Designing a minibinder against ferrous iron transport protein A

The chemical problem at this site is how to cover greasy side chains without stranding the polar groups around them. On ferrous iron transport protein A from Calditrichota, leucines and tyrosines lie among charged residues, beside a strand whose backbone offers hydrogen bonds. A binder has to replace the water on all of these with one well-fitting surface.

Target sequence: MKKDKPTKILPLSELKPGEEGTISEISDDFDSQDRLMELGLNRGTPVRVIKYAPLGDPMEINIRGYYLSIRKDMARHIRVRRRRRGRHFGN

Starting binder, 88 residues: SPEVIRREVETPKGRVTIEARVDPSGLLVELEVVLRRDGRVLDELSLSPRVDRAIEVLEMLRGAFKELGEEVFEAAREAVREALREGQ

In silico complex, binder last:
């Protein structure tokens, strides 16, 4: 018996600073889908949210070892499988 | 203080302004590329690769400049190169 949906998938714009994930897809109906893919935001790519600007937008992410600022109106079209932490006890 | 390297390129989609500088820490190149038309920002790309990998990262991202055009990419690459010389 296998588990269905063992991980949470949500828009990149919903991840909090410090959270990580793996890009699962970009919405098909988003005009700039090709642009996001060319920026390295492809399926399977690890991403980490660094911070949000003081007004809450744009957000800064780390991808492939560089920092990229992305507006929330684009980030909401990128779905990410949020990474579940390994068990960590104490220290 | 590090100088901001500025370039402008006219394209069929509008005027593109490119700015590059080494950040205050000296560890990153900050690159901003903005397409404007009729006083409005139509597109914006902002990234900060490490200084020792800046050109490599920019080359990896050449495809992101496809709609802006090769001339814009070349101007961005030269702005980054110059920023690296000024910031070192």
């Amino acid at each position: 018996m296998k588990k269905d949906k063992p991980t949470k998938i949500l828009p990149l714009s919903e991840l909090k600073p410090g959270e990580e994930g793996t890009i699962s897809e970009i919405s098909d109906d988003f005009d700039s889908q090709d642009r996001l893919m060319e920026l390295g935001l492809n399926r399977g790519t690890p991403v980490r949210v660094i911070k949000y600007a003081p007004l809450g937008d744009p957000m800064e992410i780390n991808i492939r070892g560089y920092y990229l600022s992305i507006r929330k109106d684009m980030a909401r079209h990128i779905r990410v499988r949020r990474r579940r932490r390994g068990r960590h006890f104490g220290n | 203080s590090p100088e901001v390297i500025r370039r402008e390129v006219e394209t069929p989609k509008g005027r593109v302004t490119i700015e590059a500088r080494v950040d205050p820490s000296g560890l990153l190149v900050e690159l901003e590329v903005v397409l404007r038309r009729d006083g409005r920002v139509l597109d914006e790309l902002s990234l900060s690769p490490r200084v020792d990998r800046a050109i490599e990262v920019l080359e990896m991202l050449r495809g992101a400049f496809k709609e802006l055009g090769e001339e814009v990419f070349e101007a961005a690459r030269e702005a980054v190169r110059e920023a690296l010389r000024e910031g070192q």

Every structure and binding outcome here is a computational estimate, and none has been measured.

In the starting model, the binder's fourth strand pairs with a target strand, Ser46 to target Ser69 and Ser48 to target Tyr67. The binder's first helix lays Val57, Leu61 and Ala64 across target Tyr66, Leu39 and Glu38, while binder Asp43 forms a salt bridge with target Arg35. Each step makes substitutions in the best binder so far, called the reference, and is judged against it.

Step 1. Leu47→Trp replaces a fourth-strand residue that grazes target Tyr67 and Leu68, and Arg53→Tyr replaces a loop residue with no lasting target contact. Once both are introduced, the design becomes a weaker binder in the prediction. The variant has no reliable placement on the target, so its contacts cannot be read and neither substitution can be singled out.

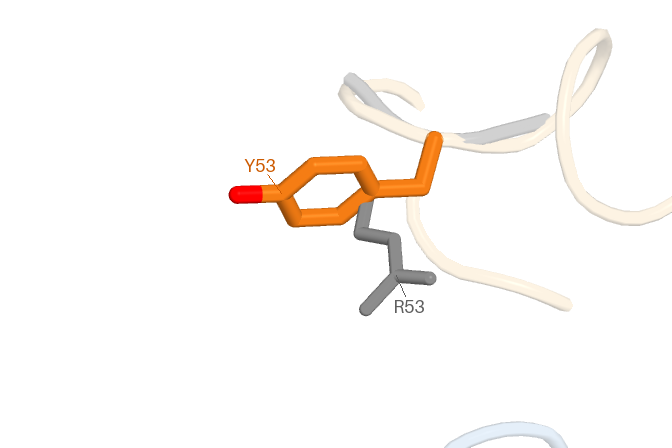
Arg53→Tyr, overlaid on the earlier pose with no target residue near enough to draw; close-ups show the old side chain in gray, the new in orange and target residues in blue. Dashes in these pictures mark polar contacts in a single prediction; the discussion ignores those that don't recur across predictions.

Step 2. Leu47→Ile changes the same lightly touching strand residue, while Ala64→Leu changes a helix residue resting on target Glu38 and Leu39. As a result, predicted affinity decreases. The docking becomes uncertain. Leucine may need more room than alanine occupied, though isoleucine's branch near the backbone could also be responsible.

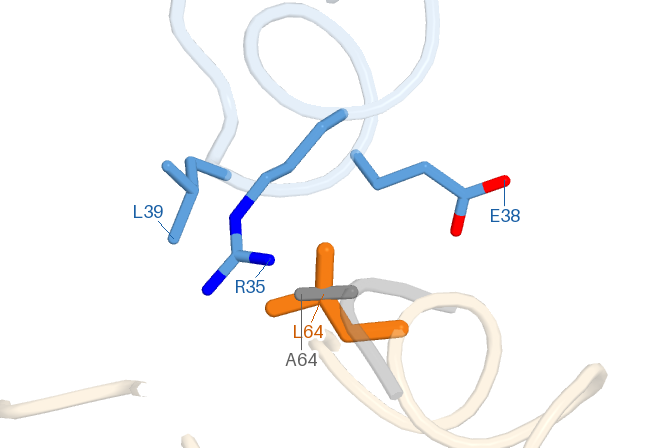
Ala64→Leu with target Arg35, Glu38 and Leu39.

Step 3. Leu47→Trp now comes alone, at the edge of target Tyr67 and Leu68. It likely makes the design, relative to the reference, a looser binder. Again no dependable complex emerges, perhaps because the large indole ring fits poorly beside the paired strands. This substitution could by itself account for step 1, which leaves the effect of Tyr53 open.

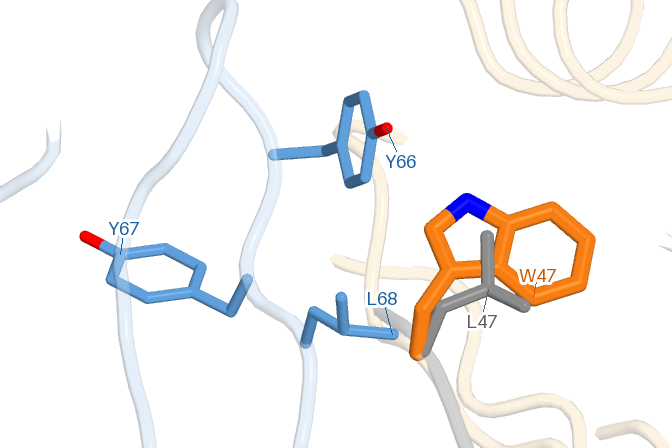
Leu47→Trp, overlaid on the earlier pose, with target Tyr66, Tyr67 and Leu68.

Step 4. Pro49→Ala alters a fourth-strand residue that brushes target Tyr66, and Glu67→Pro alters a helix residue with no persistent target contact. What happens to predicted binding is that it goes up sharply, and both substitutions enter the reference. Ala49 still brushes Tyr66, Pro67 just reaches target Arg35, and binder Leu45 loses its packing on target Leu39. These modest changes do not explain so large a gain. Removing proline restores a backbone NH and may relax the pairing strand, but the two substitutions are not tested apart.

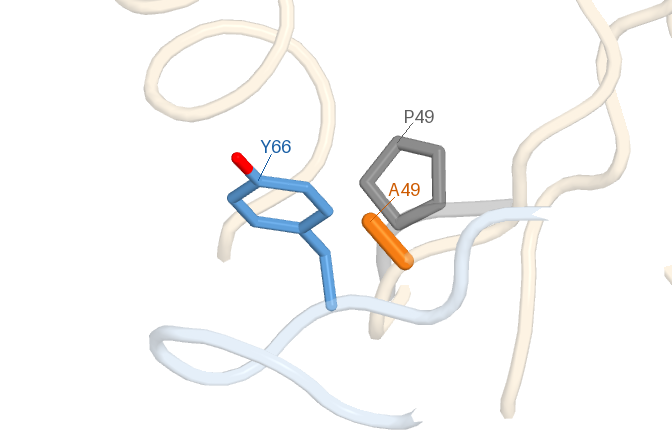
Pro49→Ala with target Tyr66.

Step 5. Arg53→Met changes the loop residue that, in the new reference, lightly touches target Arg64 and Gly65. Once it is introduced, the design is expected to bind more weakly. Methionine makes no regular contact with the target. It may lack a polar group able to engage this loop.

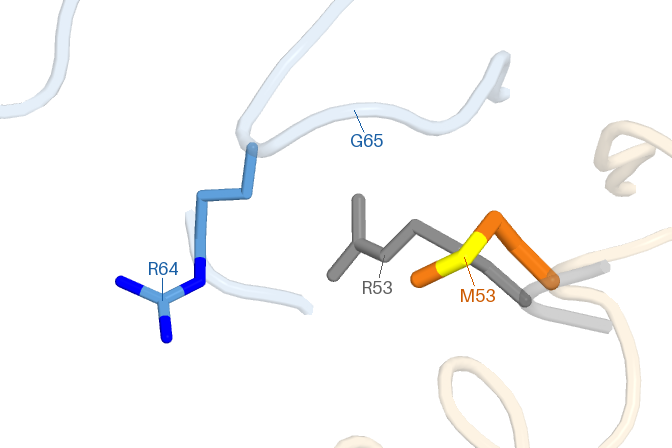
Arg53→Met with target Arg64 and Gly65.

Step 6. Leu61→Phe and Ala64→Ile both alter the binder's helix. Leu61 sits against target Leu39 and Tyr66; Ala64 rests on target Glu38 and Leu39 and now also makes a backbone hydrogen bond to target Arg35. As a result of the pair, computed affinity decreases steeply. The model cannot settle on a bound arrangement. Both side chains grow where the surfaces already meet, so crowding is plausible at either position.

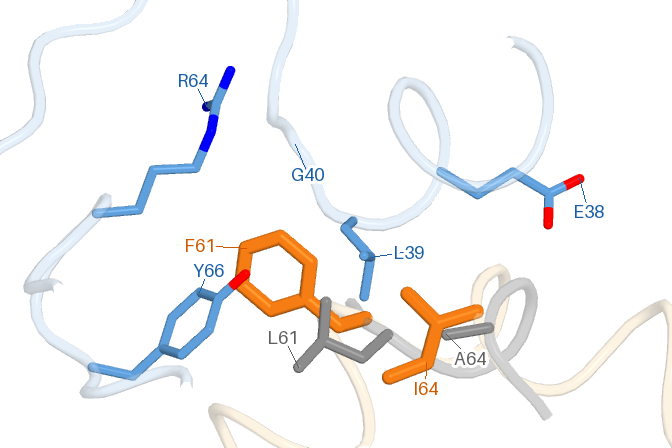
Leu61→Phe and Ala64→Ile with target Glu38, Leu39, Gly40, Arg64 and Tyr66.

Step 7. Leu28→Val shortens a third-strand side chain that lies against target Tyr67. It likely makes the design a looser binder than the reference. Val28 no longer keeps contact with the target. Valine is also nonpolar, so the probable shortcoming is its reach.

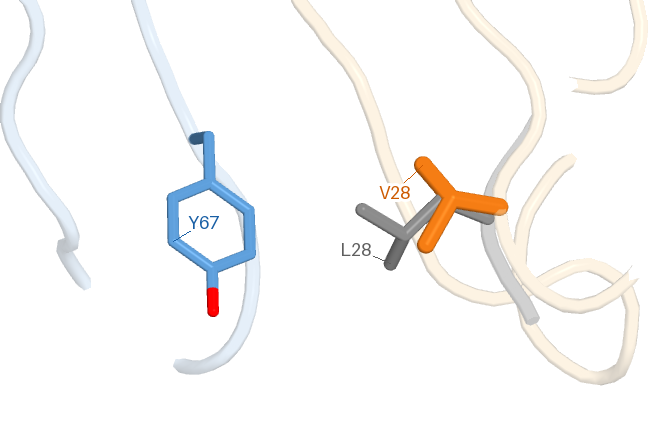
Leu28→Val with target Tyr67.

Step 8. Leu61→Gln replaces the helix residue touching target Leu39 and Tyr66. Predicted binding goes down a long way. No trustworthy pose remains, and this time a single substitution is responsible. Glutamine is near leucine in size, but its amide probably gives up water without finding hydrogen-bond partners on this greasy patch.

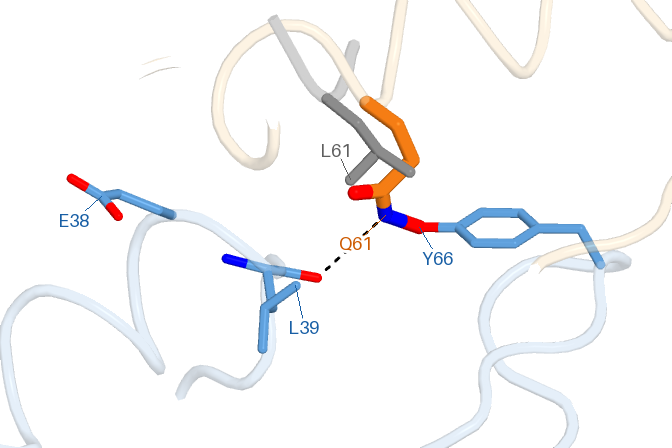
Leu61→Gln with target Glu38, Leu39 and Tyr66.

Step 9. Leu28→Lys changes a contact with target Tyr67, and Leu61→Phe changes the contact with target Leu39 and Tyr66. Once they are introduced, the design becomes a much weaker binder in the model. Its position on the target is unresolved. Both variants carrying Phe61 fare badly, which suggests that shape matters there as well as greasiness, although each has a second substitution, here a new charge.

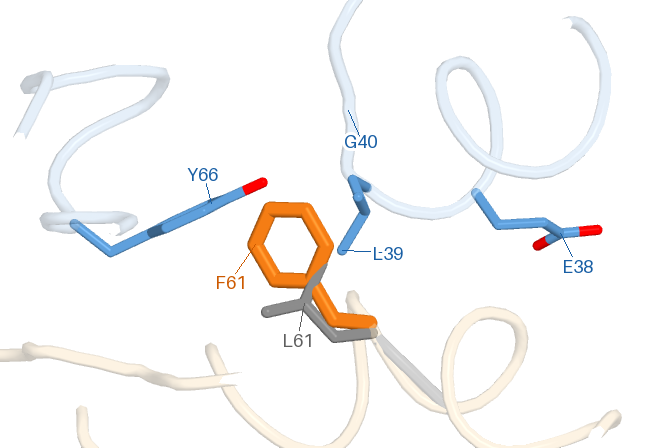
Leu61→Phe, overlaid on the earlier pose, with target Glu38, Leu39, Gly40 and Tyr66.

Step 10. Leu47→Phe replaces the strand residue that now nestles against target Leu68. As a result, predicted affinity decreases. Phe47 still meets Leu68, so the contacts do not account for the loss. Together with the tryptophan result, it suggests that leucine's size and shape suit this spot better than a rigid ring.

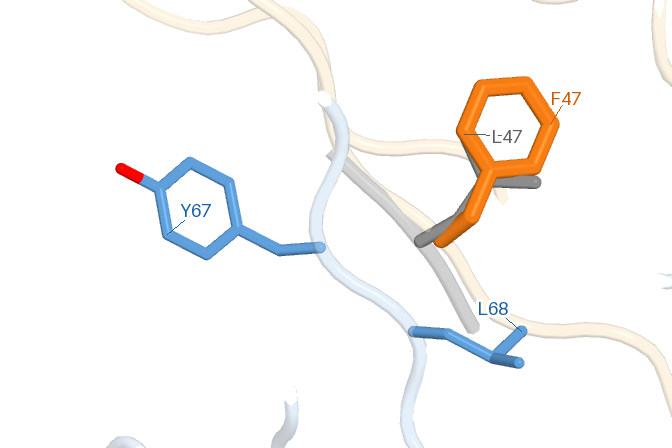
Leu47→Phe with target Tyr67 and Leu68.

Step 11. Gly63→Glu adds a side chain at a helix position that only skims target Glu38. It likely loosens binding relative to the reference. Glu63 presses against Glu38, while binder Ala64 loses its packing there. The new contact brings two acidic residues together and displaces an existing one, and either could be the cost.

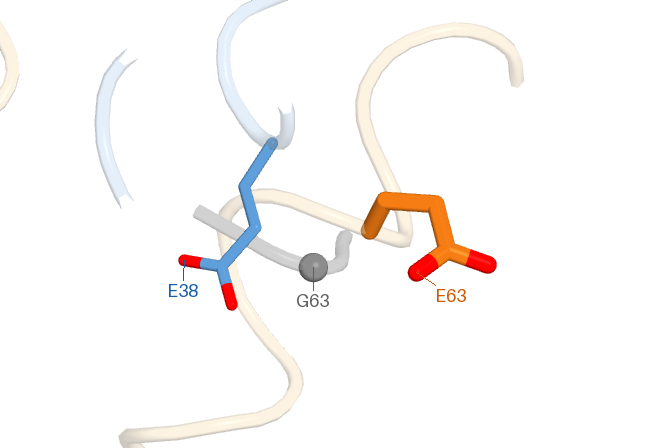
Gly63→Glu with target Glu38.

Step 12. Ala49→Gly removes a methyl group in faint contact with target Tyr66. What happens to predicted binding is that it stays roughly put, and the reference keeps alanine. Gly49 has no lasting contact, so the methyl apparently contributes little. If position 49 helped in step 4, losing proline probably mattered more than gaining alanine.

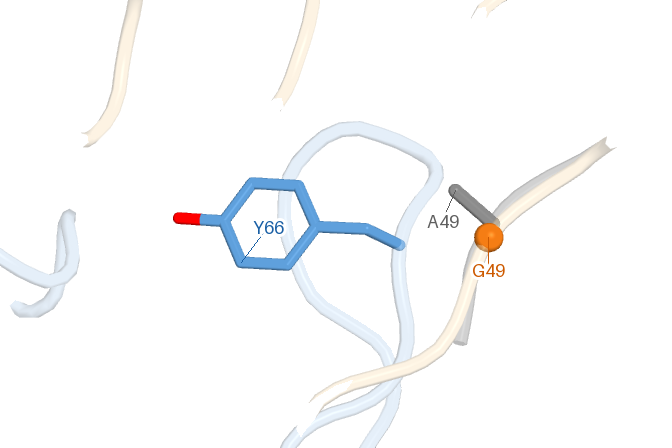
Ala49→Gly with target Tyr66.

Step 13. Asp43→Glu lengthens the fourth-strand residue salt-bridged to target Arg35, and Leu47→Asn replaces the residue against target Leu68. Once both are introduced, the design is predicted to be a far weaker binder. No convincing docking is found. Glutamate keeps the charge, whereas asparagine brings a polar amide to a nonpolar contact. That makes Asn47 the likelier cause, though the step cannot separate them.

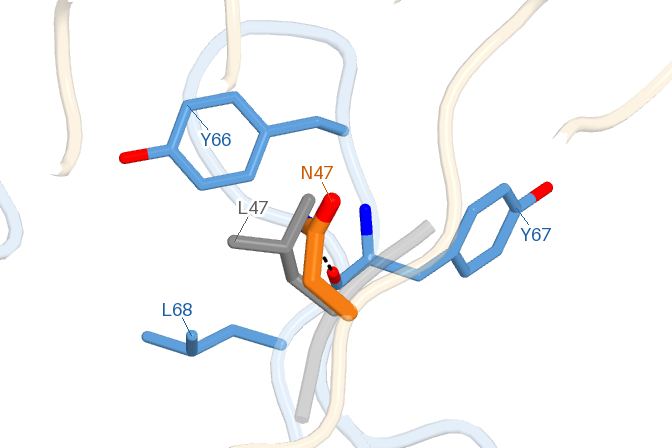
Leu47→Asn with target Tyr66, Tyr67 and Leu68.

Step 14. Ser48→Val changes a residue whose backbone pairs with target Tyr67, and Val57→Pro changes a helix residue lying on target Tyr66. As a result, modelled affinity decreases greatly. The complex is too uncertain to inspect. Proline cannot donate a helical hydrogen bond and may distort this part of the helix, but Val48 could contribute too.

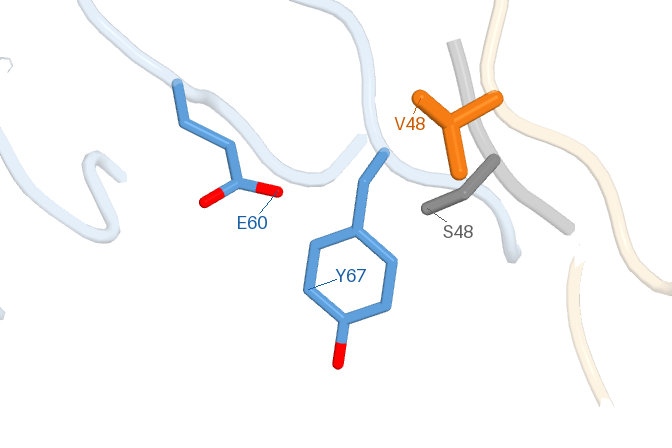
Ser48→Val with target Glu60 and Tyr67.

Step 15. Ser1→Pro alters the binder's N-terminus, which keeps no contact with the target, and Ser46→Val alters the residue backbone-paired with target Ser69. The pair likely makes the binder neither tighter nor looser, and it is not carried forward. Pro1 stays out of contact, while Val46 keeps the hydrogen bond and adds packing on Ser69. Because the pairing uses main-chain atoms, it can plausibly survive a change of side chain.

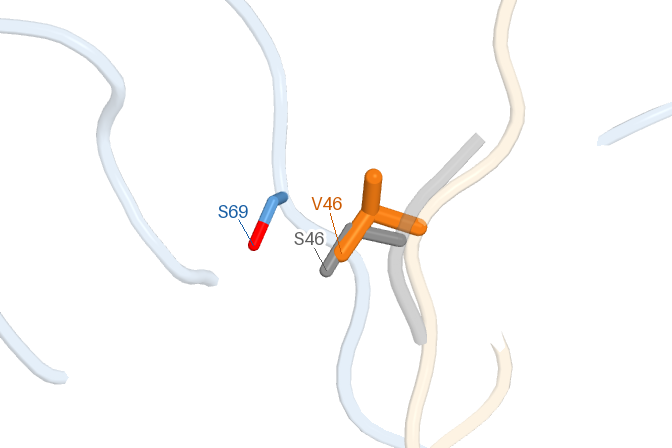
Ser46→Val with target Ser69.

Step 16. Ser48→Phe revisits the backbone partner of target Tyr67, and Pro67→Trp replaces the helix residue grazing target Arg35. Predicted binding goes down heavily. The binder has no well-defined place on the target. Either ring might fit badly, and Trp67 also removes one of the substitutions gained in step 4, so the cause stays unassigned.

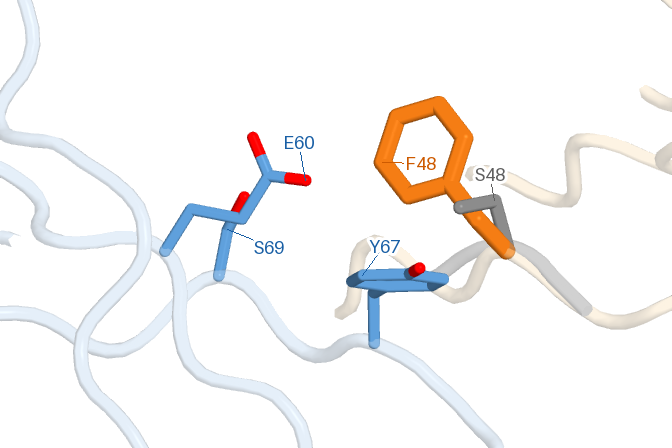
Ser48→Phe with target Glu60, Tyr67 and Ser69.

Step 17. Arg53→Tyr comes alone this time, replacing the light touch on target Arg64 and Gly65. Once it is introduced, the design becomes a tighter binder in the prediction and is the new reference. Tyr53 hydrogen-bonds to the backbone of target Arg64 and lies against Gly65. Glycine leaves the backbone exposed, which probably suits a flat ring bearing a hydroxyl. Methionine offers neither feature, so simply removing arginine's charge seems insufficient. In step 1, Trp47 or the earlier background may have hidden this benefit.

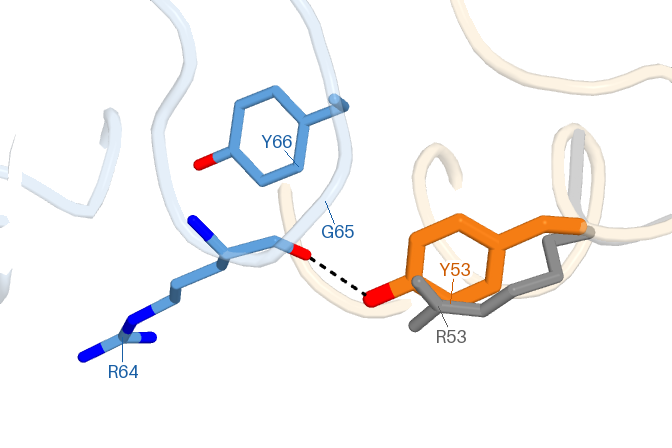
Arg53→Tyr with target Arg64, Gly65 and Tyr66.

Step 18. Ser48→Arg changes the strand residue paired with target Tyr67. Ala64→Gly trims the helix residue that rests on target Glu38 and Leu39 and hydrogen-bonds through its backbone to target Arg35. As a result, predicted affinity increases, and both join the reference. Arg48 keeps the strand pairing, lies along Tyr67 and forms a salt bridge with target Glu60, a charge match that valine and phenylalanine cannot make. Gly64 gives up the packing but keeps its hydrogen bond, and binder Pro67 now settles against Arg35. The salt bridge and a closer helix are both plausible explanations, and neither substitution is tested alone.

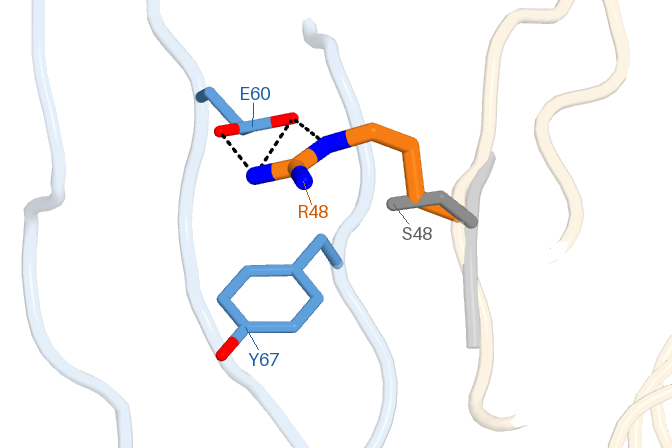
Ser48→Arg with target Glu60 and Tyr67.

Step 19. Asp43→Arg reverses the charge of the residue salt-bridged to target Arg35. It likely makes the design a looser binder than the reference, which keeps aspartate. Arg43 lies against Arg35, putting positive charges close together. Binder Gly64 and Pro67 both lose their contacts with Arg35, although binder Tyr53 gains packing on target Tyr66. Repulsion probably disturbs this whole corner of the interface.

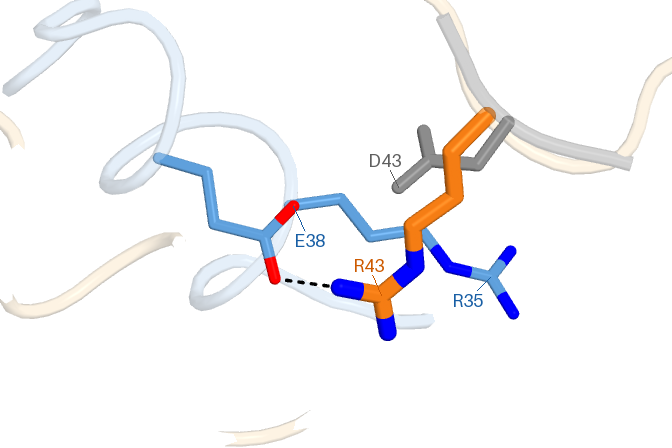
Asp43→Arg, with the old binder overlaid on the new pose, beside target Arg35 and Glu38.

The best design overall is the reference from step 18, carrying Ser48→Arg, Pro49→Ala, Arg53→Tyr, Ala64→Gly and Glu67→Pro. It is predicted to bind far better than the start, and its interface is modelled with confidence.

Final binder: SPEVIRREVETPKGRVTIEARVDPSGLLVELEVVLRRDGRVLDELSLRARVDYAIEVLEMLRGGFKPLGEEVFEAAREAVREALREGQ

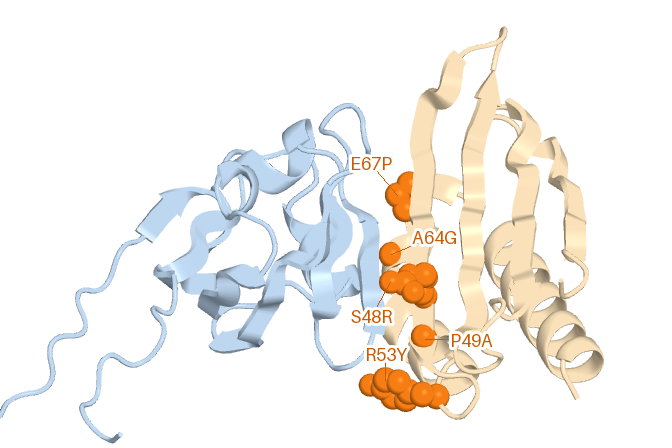
The final complex, with the target in pale blue, the binder in pale orange and side chains that differ from the start as orange spheres.

The predictions favor a binder that pairs its backbone at positions 46 and 48 with target Ser69 and Tyr67, and covers target Leu39 and Tyr66 with nonpolar helix residues. Leu61 touches both, with Val57 and Met60 also on Tyr66. Leucine is preferred at binder positions 28 and 47 as well, although neither is among the final model's main contacts. Around this core, the predictions favor acidic Asp43 facing target Arg35, and the ring and hydroxyl of Tyr53 against target Arg64 and Gly65. Two further gains come only as pairs: long, basic Arg48 reaching target Glu60 together with tiny Gly64, and Ala49 together with Pro67.

The models disfavor a polar residue at binder position 61, aromatic rings at 47, a shorter side chain at 28, and like charges facing target Arg35 or Glu38. With less certainty, because they appear only alongside other substitutions, they also argue against bulk at 61 or 64 and proline at 57.